Mutations in a nanobody directed at a phage head-tail adapter protein

Target, a phage head-tail adapter protein from Enterococcaceae: MRLYEIALFEKIKTGEKDRLGNDITEIKLFETGEGRKSTWTADEIALDSRIVTKKLQKVIATLSTKTLQKAFYLELNGNRFEIEEIKGEDDERWRVVYLKAYGK

Starting nanobody, numbered sequentially along the chain: DVQLVESGGGLVQAGGSLRLSCAASGFTFSSKVMYWGRQAPGKGREWVSGISSRGSFTYYASSVKGRFTISRDNAKNTLYLQMNNLKPEDTALYYCATHKGGDYSGDDRPDYWGQGTQVTVSS

Computed backbone of the complex, before any changes:
Amino acid sequence: MRLYEIALFEKIKTGEKDRLGNDITEIKLFETGEGRKSTWTADEIALDSRIVTKKLQKVIATLSTKTLQKAFYLELNGNRFEIEEIKGEDDERWRVVYLKAYGK
Amino acid sequence: DVQLVESGGGLVQAGGSLRLSCAASGFTFSSKVMYWGRQAPGKGREWVSGISSRGSFTYYASSVKGRFTISRDNAKNTLYLQMNNLKPEDTALYYCATHKGGDYSGDDRPDYWGQGTQVTVSS
């Protein structure tokens, strides 16, 4: 089972403005973790229509819920994702993360 | 105690190159996102570049993208910034930085940064 590095990115204001006076923003790496890809069970698919309709990917990650909730997006194995849902207890080492492809 | 010690700065003519180093100690370097920031005279601090713990992911400010390359050597606890095609506007105090722990809040301010190394680019 392959263990991938996970990168979390946040949107920040650079402190500069464009020609129209809008804040210029950048996407900055703020945290790293580890994770492995997992597969959906038939029961999970039957109980949660989002898995199919949003083409969700299941990832099991070492990052805390608090840290994951701050991500503008997450990168894993060269692909960029939005976090749809995070499951796991606060005292657990691993989180189950429901990922939707970013911008797709 | 966290220590971050930058080196490699100096005076260089526009178009030139420098390689900065940051020696890290007092924490598990290989588990942290590492950053380069800079502060020009009379200006606030700005982020220059960042690199994930294994080096698989990088970040560059738009003003330096394509000219600067961040790298790390986890065996030596050392962070690097290769700066090419330097411009007078790159003149600044350059510092390396990191965050305290895994529950980092994602704010703009690092928990730790070094004293910095001066880079001066002349016309």
């Amino acid at each position: 089972m392959r263990l991938y590095e996970i990168a979390l990115f946040e949107k920040i204001k650079t402190g500069e403005k464009d020609r129209l006076g809008n804040d210029i923003t950048e996407i900055k790496l703020f945290e790293t973790g580890e994770g492995r890809k997992s597969t959906w069970t038939a029961d999970e698919i039957a109980l949660d229509s989002r898995i199919v309709t949003k083409k969700l990917q299941k990832v099991i990650a070492t990052l805390s819920t608090k840290t994951l909730q701050k991500a503008f997006y997450l990168e894993l194995n060269g692909n960029r994702f939005e976090i749809e849902e995070i499951k796991g207890e606060d005292d657990e080492r691993w989180r189950v993360v429901y990922l939707k492809a970013y911008g797709k | 105690d966290v220590q971050l010690v930058e080196s490699g700065g100096g005076l260089v003519q526009a178009g030139g190159s420098l390689r900065l180093s940051c020696a890290a100690s007092g924490f598990t370097f290989s588990s942290k996102v590492m950053y380069w920031g800079r502060q020009a005279p009379g200006k606030g601090r700005e982020w220059v570049s960042g690199i994930s713990s294994r080096g698989s992911f990088t970040y560059y400010a738009s003003s330096v993208k394509g000219r600067f390359t961040i790298s790390r050597d986890n065996a030596k606890n050392t962070l690097y910034l290769q700066m090419n095609n330097l411009k007078p506007e790159d003149t600044a105090l350059y510092y390396c930085a990191t965050h305290k722990g895994g529950d980092y809040s994602g704010d703009d301010r690092p928990d730790y940064w070094g004293q910095g190394t001066q880079v001066t680019v002349s016309s």

All structures and binding effects described here are computed and would need confirmation by experiment.

(1) S52W, Y59K and S105E are introduced together. Nanobody Ser52 hydrogen-bonds to target Glu5, Tyr59 hydrogen-bonds to target Glu26 and lies against Ile27 and Lys28, and Ser105 grazes target Lys70. The mutant is predicted to bind far more loosely than the starting design, which remains the current lead. No reliable binding geometry emerges. Crowding by tryptophan and loss of the tyrosine contacts are plausible causes, but the mutations cannot be judged separately.

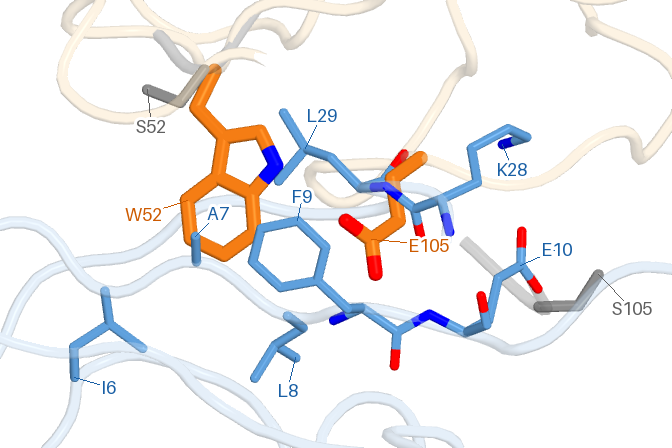
S52W and S105E overlaid on the earlier pose near target Ile6 to Glu10, Lys28 and Leu29, with old side chains gray, new ones orange and target residues blue. In every panel, a dashed line is a polar contact in that particular model; the text counts only contacts that most of the models share.

(2) S56N replaces a CDR2 serine that hydrogen-bonds to target Glu5 through both backbone and side chain. The mutation makes for a worse predicted binder and is dropped. The mutant cannot be placed with confidence, so contacts offer no explanation; the longer amide may fit poorly in this version of the loop.

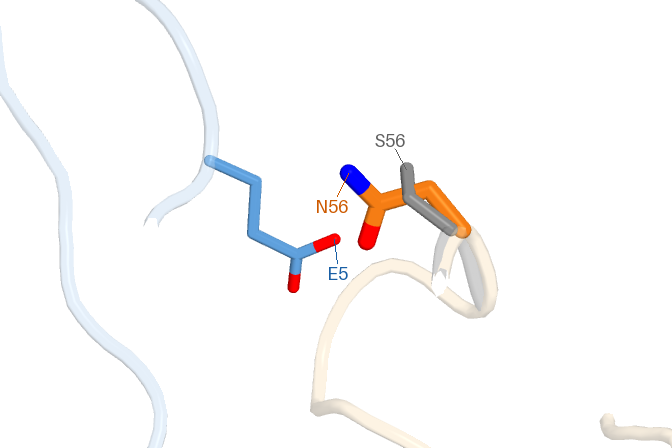
S56N overlaid on the earlier pose, beside target Glu5.

(3) D111Y changes a CDR3 aspartate that has no persistent contact with the target. The mutation is predicted to stabilize the complex, and this mutant becomes the current lead. Tyr111 hydrogen-bonds to target Lys28, probably because its hydroxyl reaches across a gap that the short aspartate cannot span.

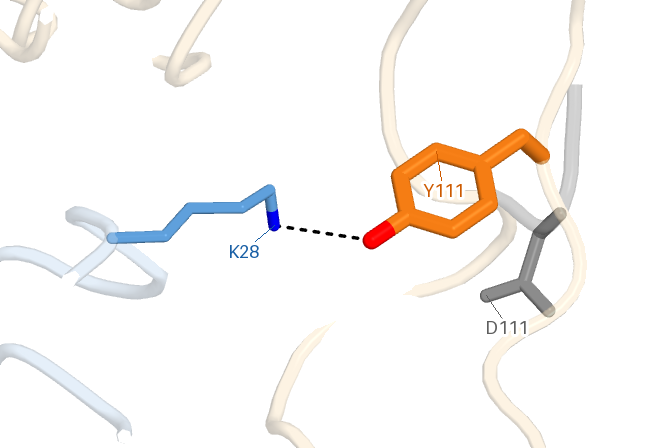
D111Y with target Lys28.

(4) S52I substitutes a branched hydrocarbon for the serine that hydrogen-bonds to target Glu5. The modelled grip on the target loosens sharply, and Ser52 is kept. No dependable pose is found. Together with the tryptophan-containing mutant, this suggests that the position has little room for a bulky, nonpolar group.

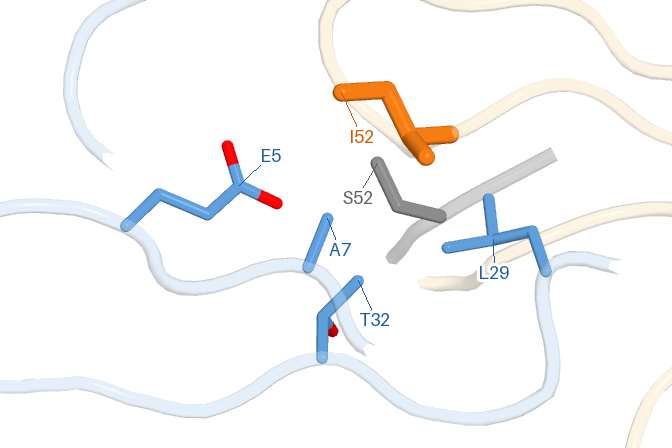
S52I with target Glu5, Ala7, Leu29 and Thr32.

(5) Y35Q alters a CDR1 tyrosine that rests on target Lys28 and hydrogen-bonds to the backbone of Leu29 and Phe30. The mutant is computed to be a much weaker binder than the current lead and is discarded. Its placement is uncertain. Glutamine can form hydrogen bonds, but presumably lacks the reach and flat surface to engage the target backbone and lysine at once.

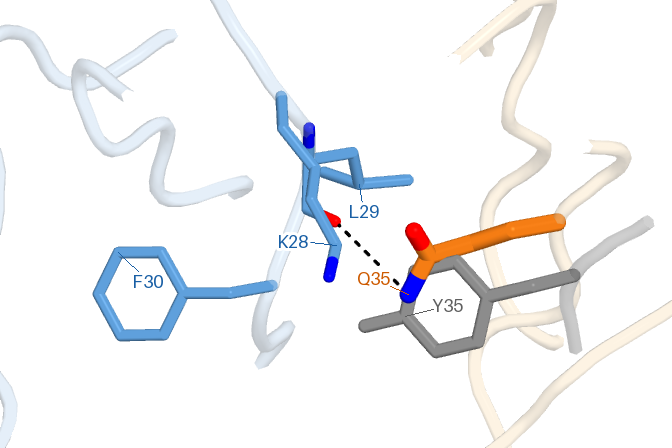
Y35Q with target Lys28, Leu29 and Phe30.

(6) V33K puts lysine in place of a CDR1 valine nestled against target Leu29, Glu31 and Thr32. Predicted affinity trails that of the current lead by a wide margin, so valine stays. No convincing complex is obtained. Although target Glu31 offers an opposite charge, burying a long, charged side chain here probably costs more than an ion pair could return.

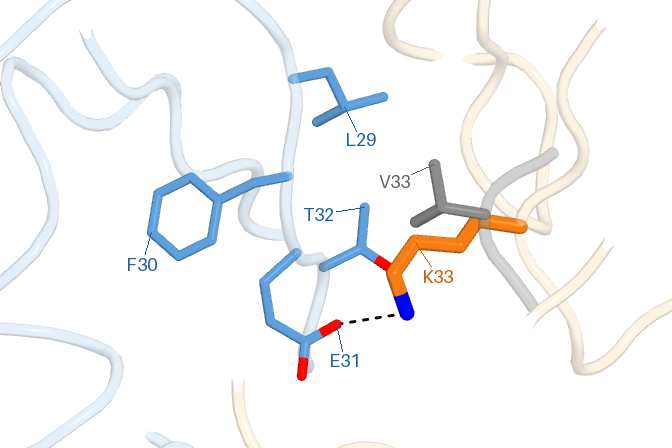
V33K with target Leu29 to Thr32.

(7) Y104A removes a CDR3 ring that contacts target Phe30 and Lys70. Predicted binding is about on par with the current lead, which keeps Tyr104. Ala104 makes no lasting contact, but nanobody Asp103 gains hydrogen bonds to the backbone of target Ser64 and, through its own backbone, to target Thr67. These may offset the lost packing.

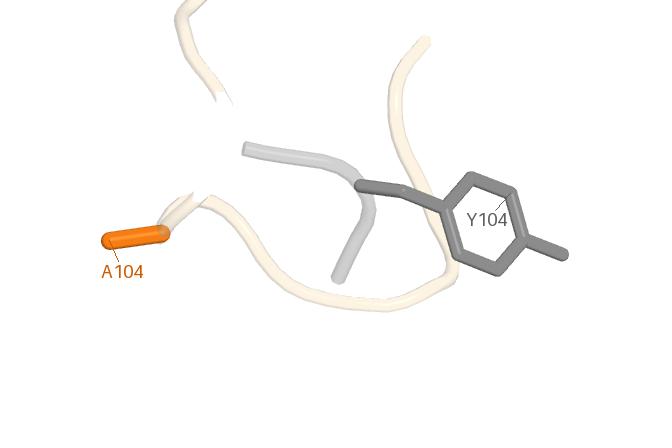
Y104A, with the earlier nanobody overlaid on the new pose.

(8) V33I adds one carbon to the valine lying against target Leu29, Glu31 and Thr32. This makes for a better predicted binder, and the current lead now carries V33I and D111Y. Ile33 contacts target Leu29, Phe30 and Glu31, while nanobody Phe57 gains contact with target Ile6 and Leu29. Hydrogen bonds from nanobody Ser52, Ser53 and the Arg54 backbone to target Glu5 disappear, suggesting that closer nonpolar packing outweighs them.

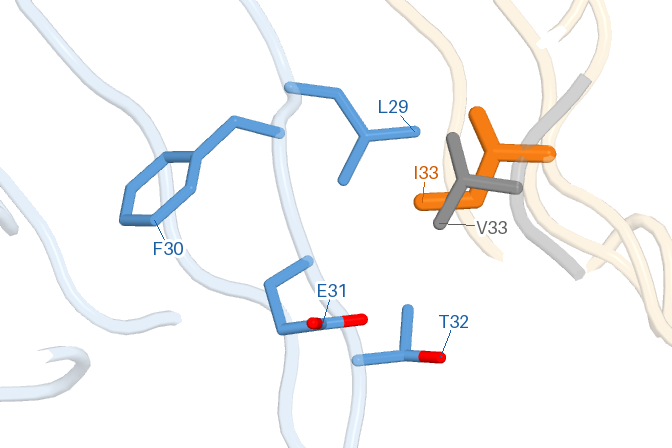
V33I with target Leu29 to Thr32.

(9) I33W places an indole where isoleucine meets target Leu29, Phe30 and Glu31. The mutation is expected to destabilize the complex severely and is not retained. The mutant has no well-defined pose. A space that accepts one extra carbon is probably too small for a rigid double ring.

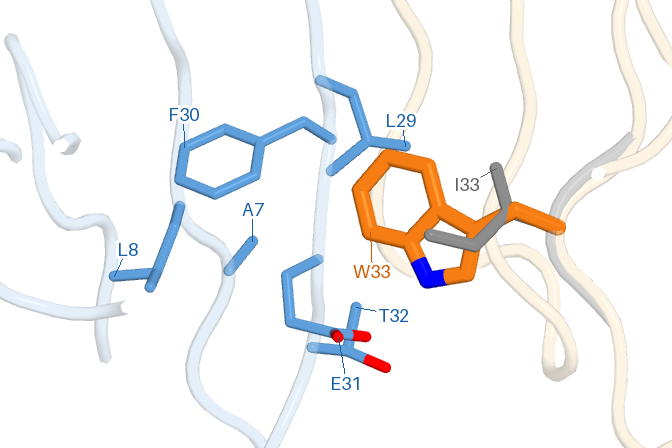
I33W overlaid on the earlier pose near target Ala7, Leu8 and Leu29 to Thr32.

(10) S56E, T58M and G106Y are combined. Nanobody Ser56 hydrogen-bonds to target Glu5, while Thr58 and Gly106 only brush target Phe9 and Lys70, respectively. The predicted grip loosens greatly, and the current lead stands. Glu56 presses against target Glu5, Met58 remains marginal, and Tyr106 finds no stable partner. Nanobody Phe57 loses target Ile6 and Leu29, although Ile33 regains target Thr32, and Ser53 and Arg54 again bond to target Glu5. Repulsion between the two glutamates is a likely contributor, though S56E is not tested alone.

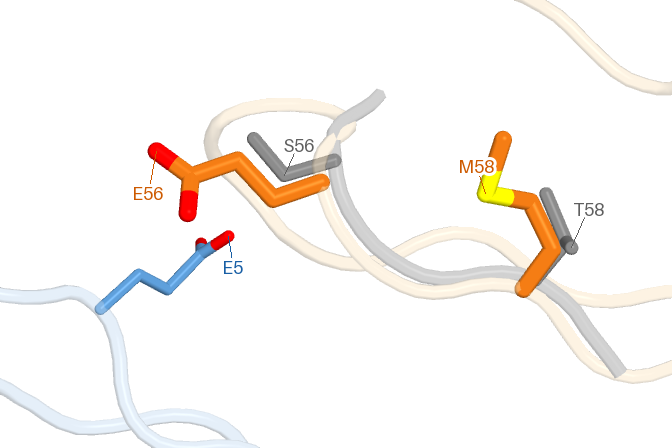
S56E and T58M with target Glu5.

(11) Y35Q recurs in the Ile33 background, where Tyr35 lies on target Lys28 and hydrogen-bonds to the Leu29 backbone. The mutant is a far weaker predicted binder than the current lead, and tyrosine is retained. Again no trustworthy pose results, suggesting that the packing of Ile33 cannot substitute for the ring and hydroxyl.

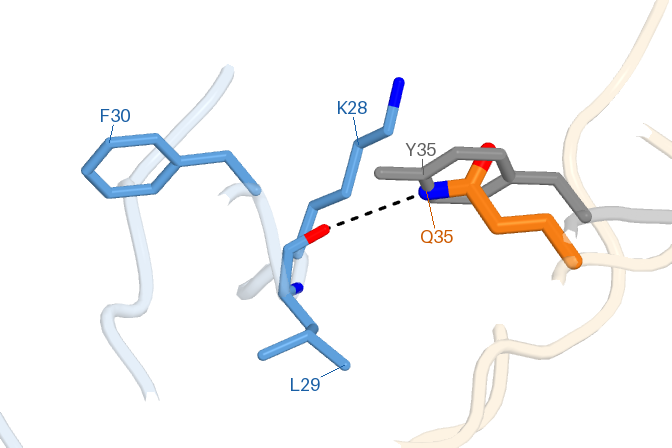
Y35Q beside target Lys28, Leu29 and Phe30.

(12) I51L, S53P and S56N all fall in CDR2. Nanobody Ile51 and Ser53 lightly touch target Leu29 and Glu5, respectively, and Ser56 hydrogen-bonds to that glutamate. Computed affinity exceeds that of the current lead, and all three mutations are carried forward. Leu51 still skims target Leu29, Pro53 skims target Thr32, and Asn56 keeps the bond to target Glu5. These similar contacts do not explain the gain. Proline might stiffen the loop in a useful shape, and the earlier setback with S56N alone suggests that its effect depends on surrounding residues.

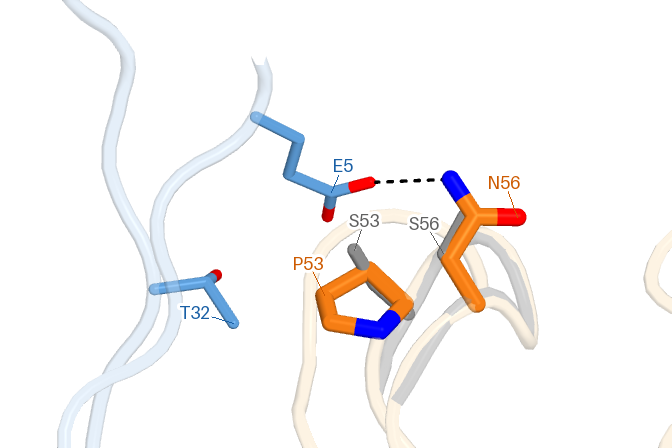
S56N and S53P with target Glu5 and Thr32.

(13) I33W is tested alongside the altered CDR2, with Ile33 now contacting target Leu29, Phe30, Glu31 and Thr32. Predicted binding is far looser than for the current lead, so isoleucine stays. The complex cannot be modelled reliably, and overcrowding against this target strand remains the likeliest reason.

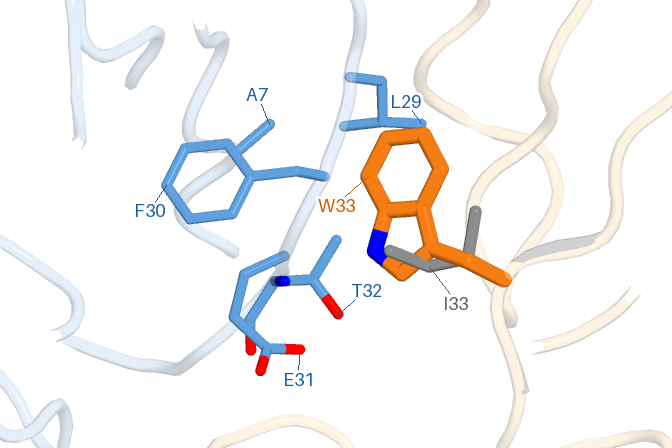
I33W overlaid on the earlier pose near target Ala7 and Leu29 to Thr32.

(14) P53E, R109G and Y111W are made together. Nanobody Pro53 grazes target Thr32, Arg109 forms a salt bridge with target Glu31, and Tyr111 hydrogen-bonds to target Lys28. The set makes for a much worse predicted binder and is rejected. No pose is secure enough to reveal new contacts. Glycine cannot form the salt bridge, tryptophan lacks the hydroxyl, and glutamate adds negative charge near an acidic surface; any of these could contribute.

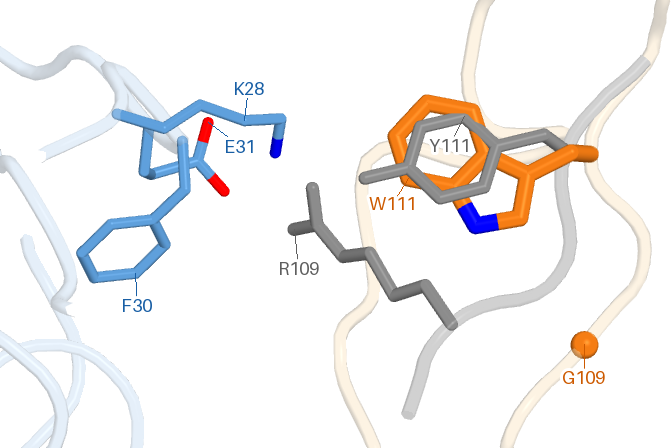
Y111W and R109G overlaid on the earlier pose near target Lys28, Phe30 and Glu31.

(15) F57N replaces a CDR2 ring that lies across target Glu5, Ala7, Leu29 and Glu75. The mutation destabilizes the modelled complex, and Phe57 is kept. Asn57 touches target Ala7 and hydrogen-bonds to Glu5, but nanobody Asn56 loses its own bond to that glutamate. One hydrogen bond thus appears to be traded for another while most of the packing is lost.

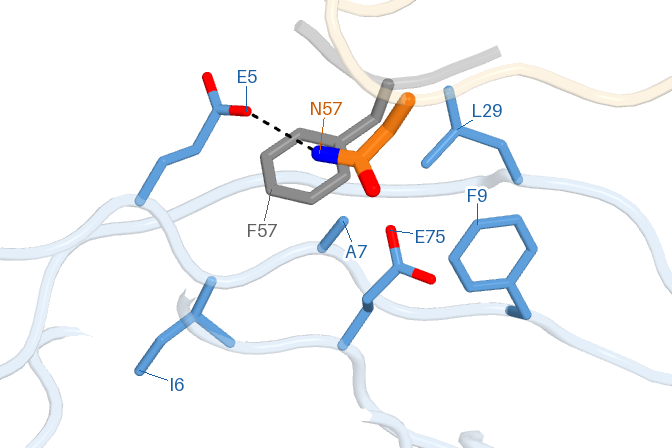
F57N with target Glu5, Ile6, Ala7, Phe9, Leu29 and Glu75.

(16) S105D adds negative charge at a CDR3 serine in glancing contact with target Lys66. The predicted grip neither tightens nor loosens appreciably, and the current lead is unchanged. Asp105 forms no sustained contact, probably because it is too peripheral to pair with the lysine.

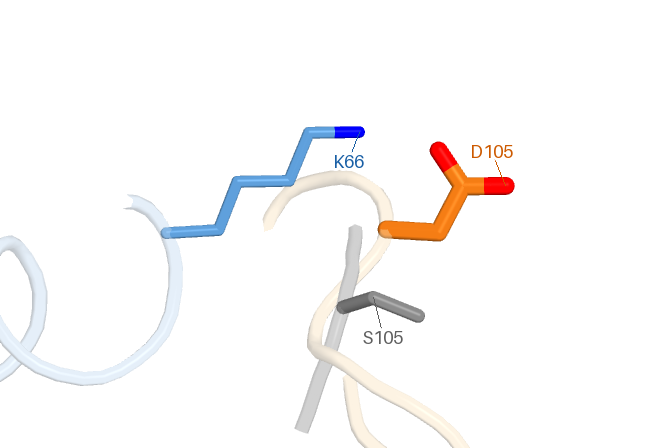
S105D with target Lys66.

The best design overall is mutant 12, which carries V33I, I51L, S53P, S56N and D111Y. It is predicted to bind far better than the starting nanobody, and its interface is modelled with moderate confidence.

Final sequence: DVQLVESGGGLVQAGGSLRLSCAASGFTFSSKIMYWGRQAPGKGREWVSGLSPRGNFTYYASSVKGRFTISRDNAKNTLYLQMNNLKPEDTALYYCATHKGGDYSGDDRPYYWGQGTQVTVSS

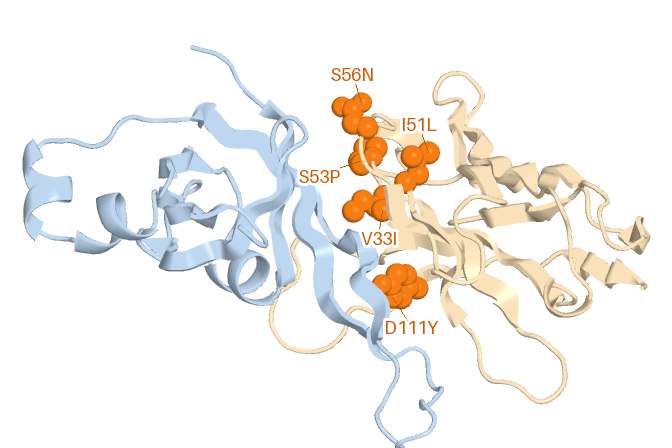
The final complex, with the target pale blue, the nanobody pale orange and side chains that differ from the start as orange spheres.

The predictions favor a nanobody that fits closely along the target strand from Glu26 to Thr32. Nanobody position 33 is best served by a medium-sized aliphatic residue, with isoleucine preferred to valine. Tyrosines are favored at 35, for packing and bonding to the target backbone, and at 111, for reaching target Lys28. Nanobody Tyr59 and Arg109 engage target Glu26 and Glu31, respectively, although neither is mutated alone.

Around target Glu5, the predictions favor a CDR2 with a small residue at 52, an aromatic ring at 57 and a neutral hydrogen-bond donor at 56, where asparagine is supported only in the design that also has Leu51 and Pro53. Nanobody positions 104 and 105 tolerate the substitutions tried. The models argue against lysine or tryptophan at 33, bulk at 52, loss of the rings at 35 and 57 and, less certainly, acidic side chains facing the target's glutamates.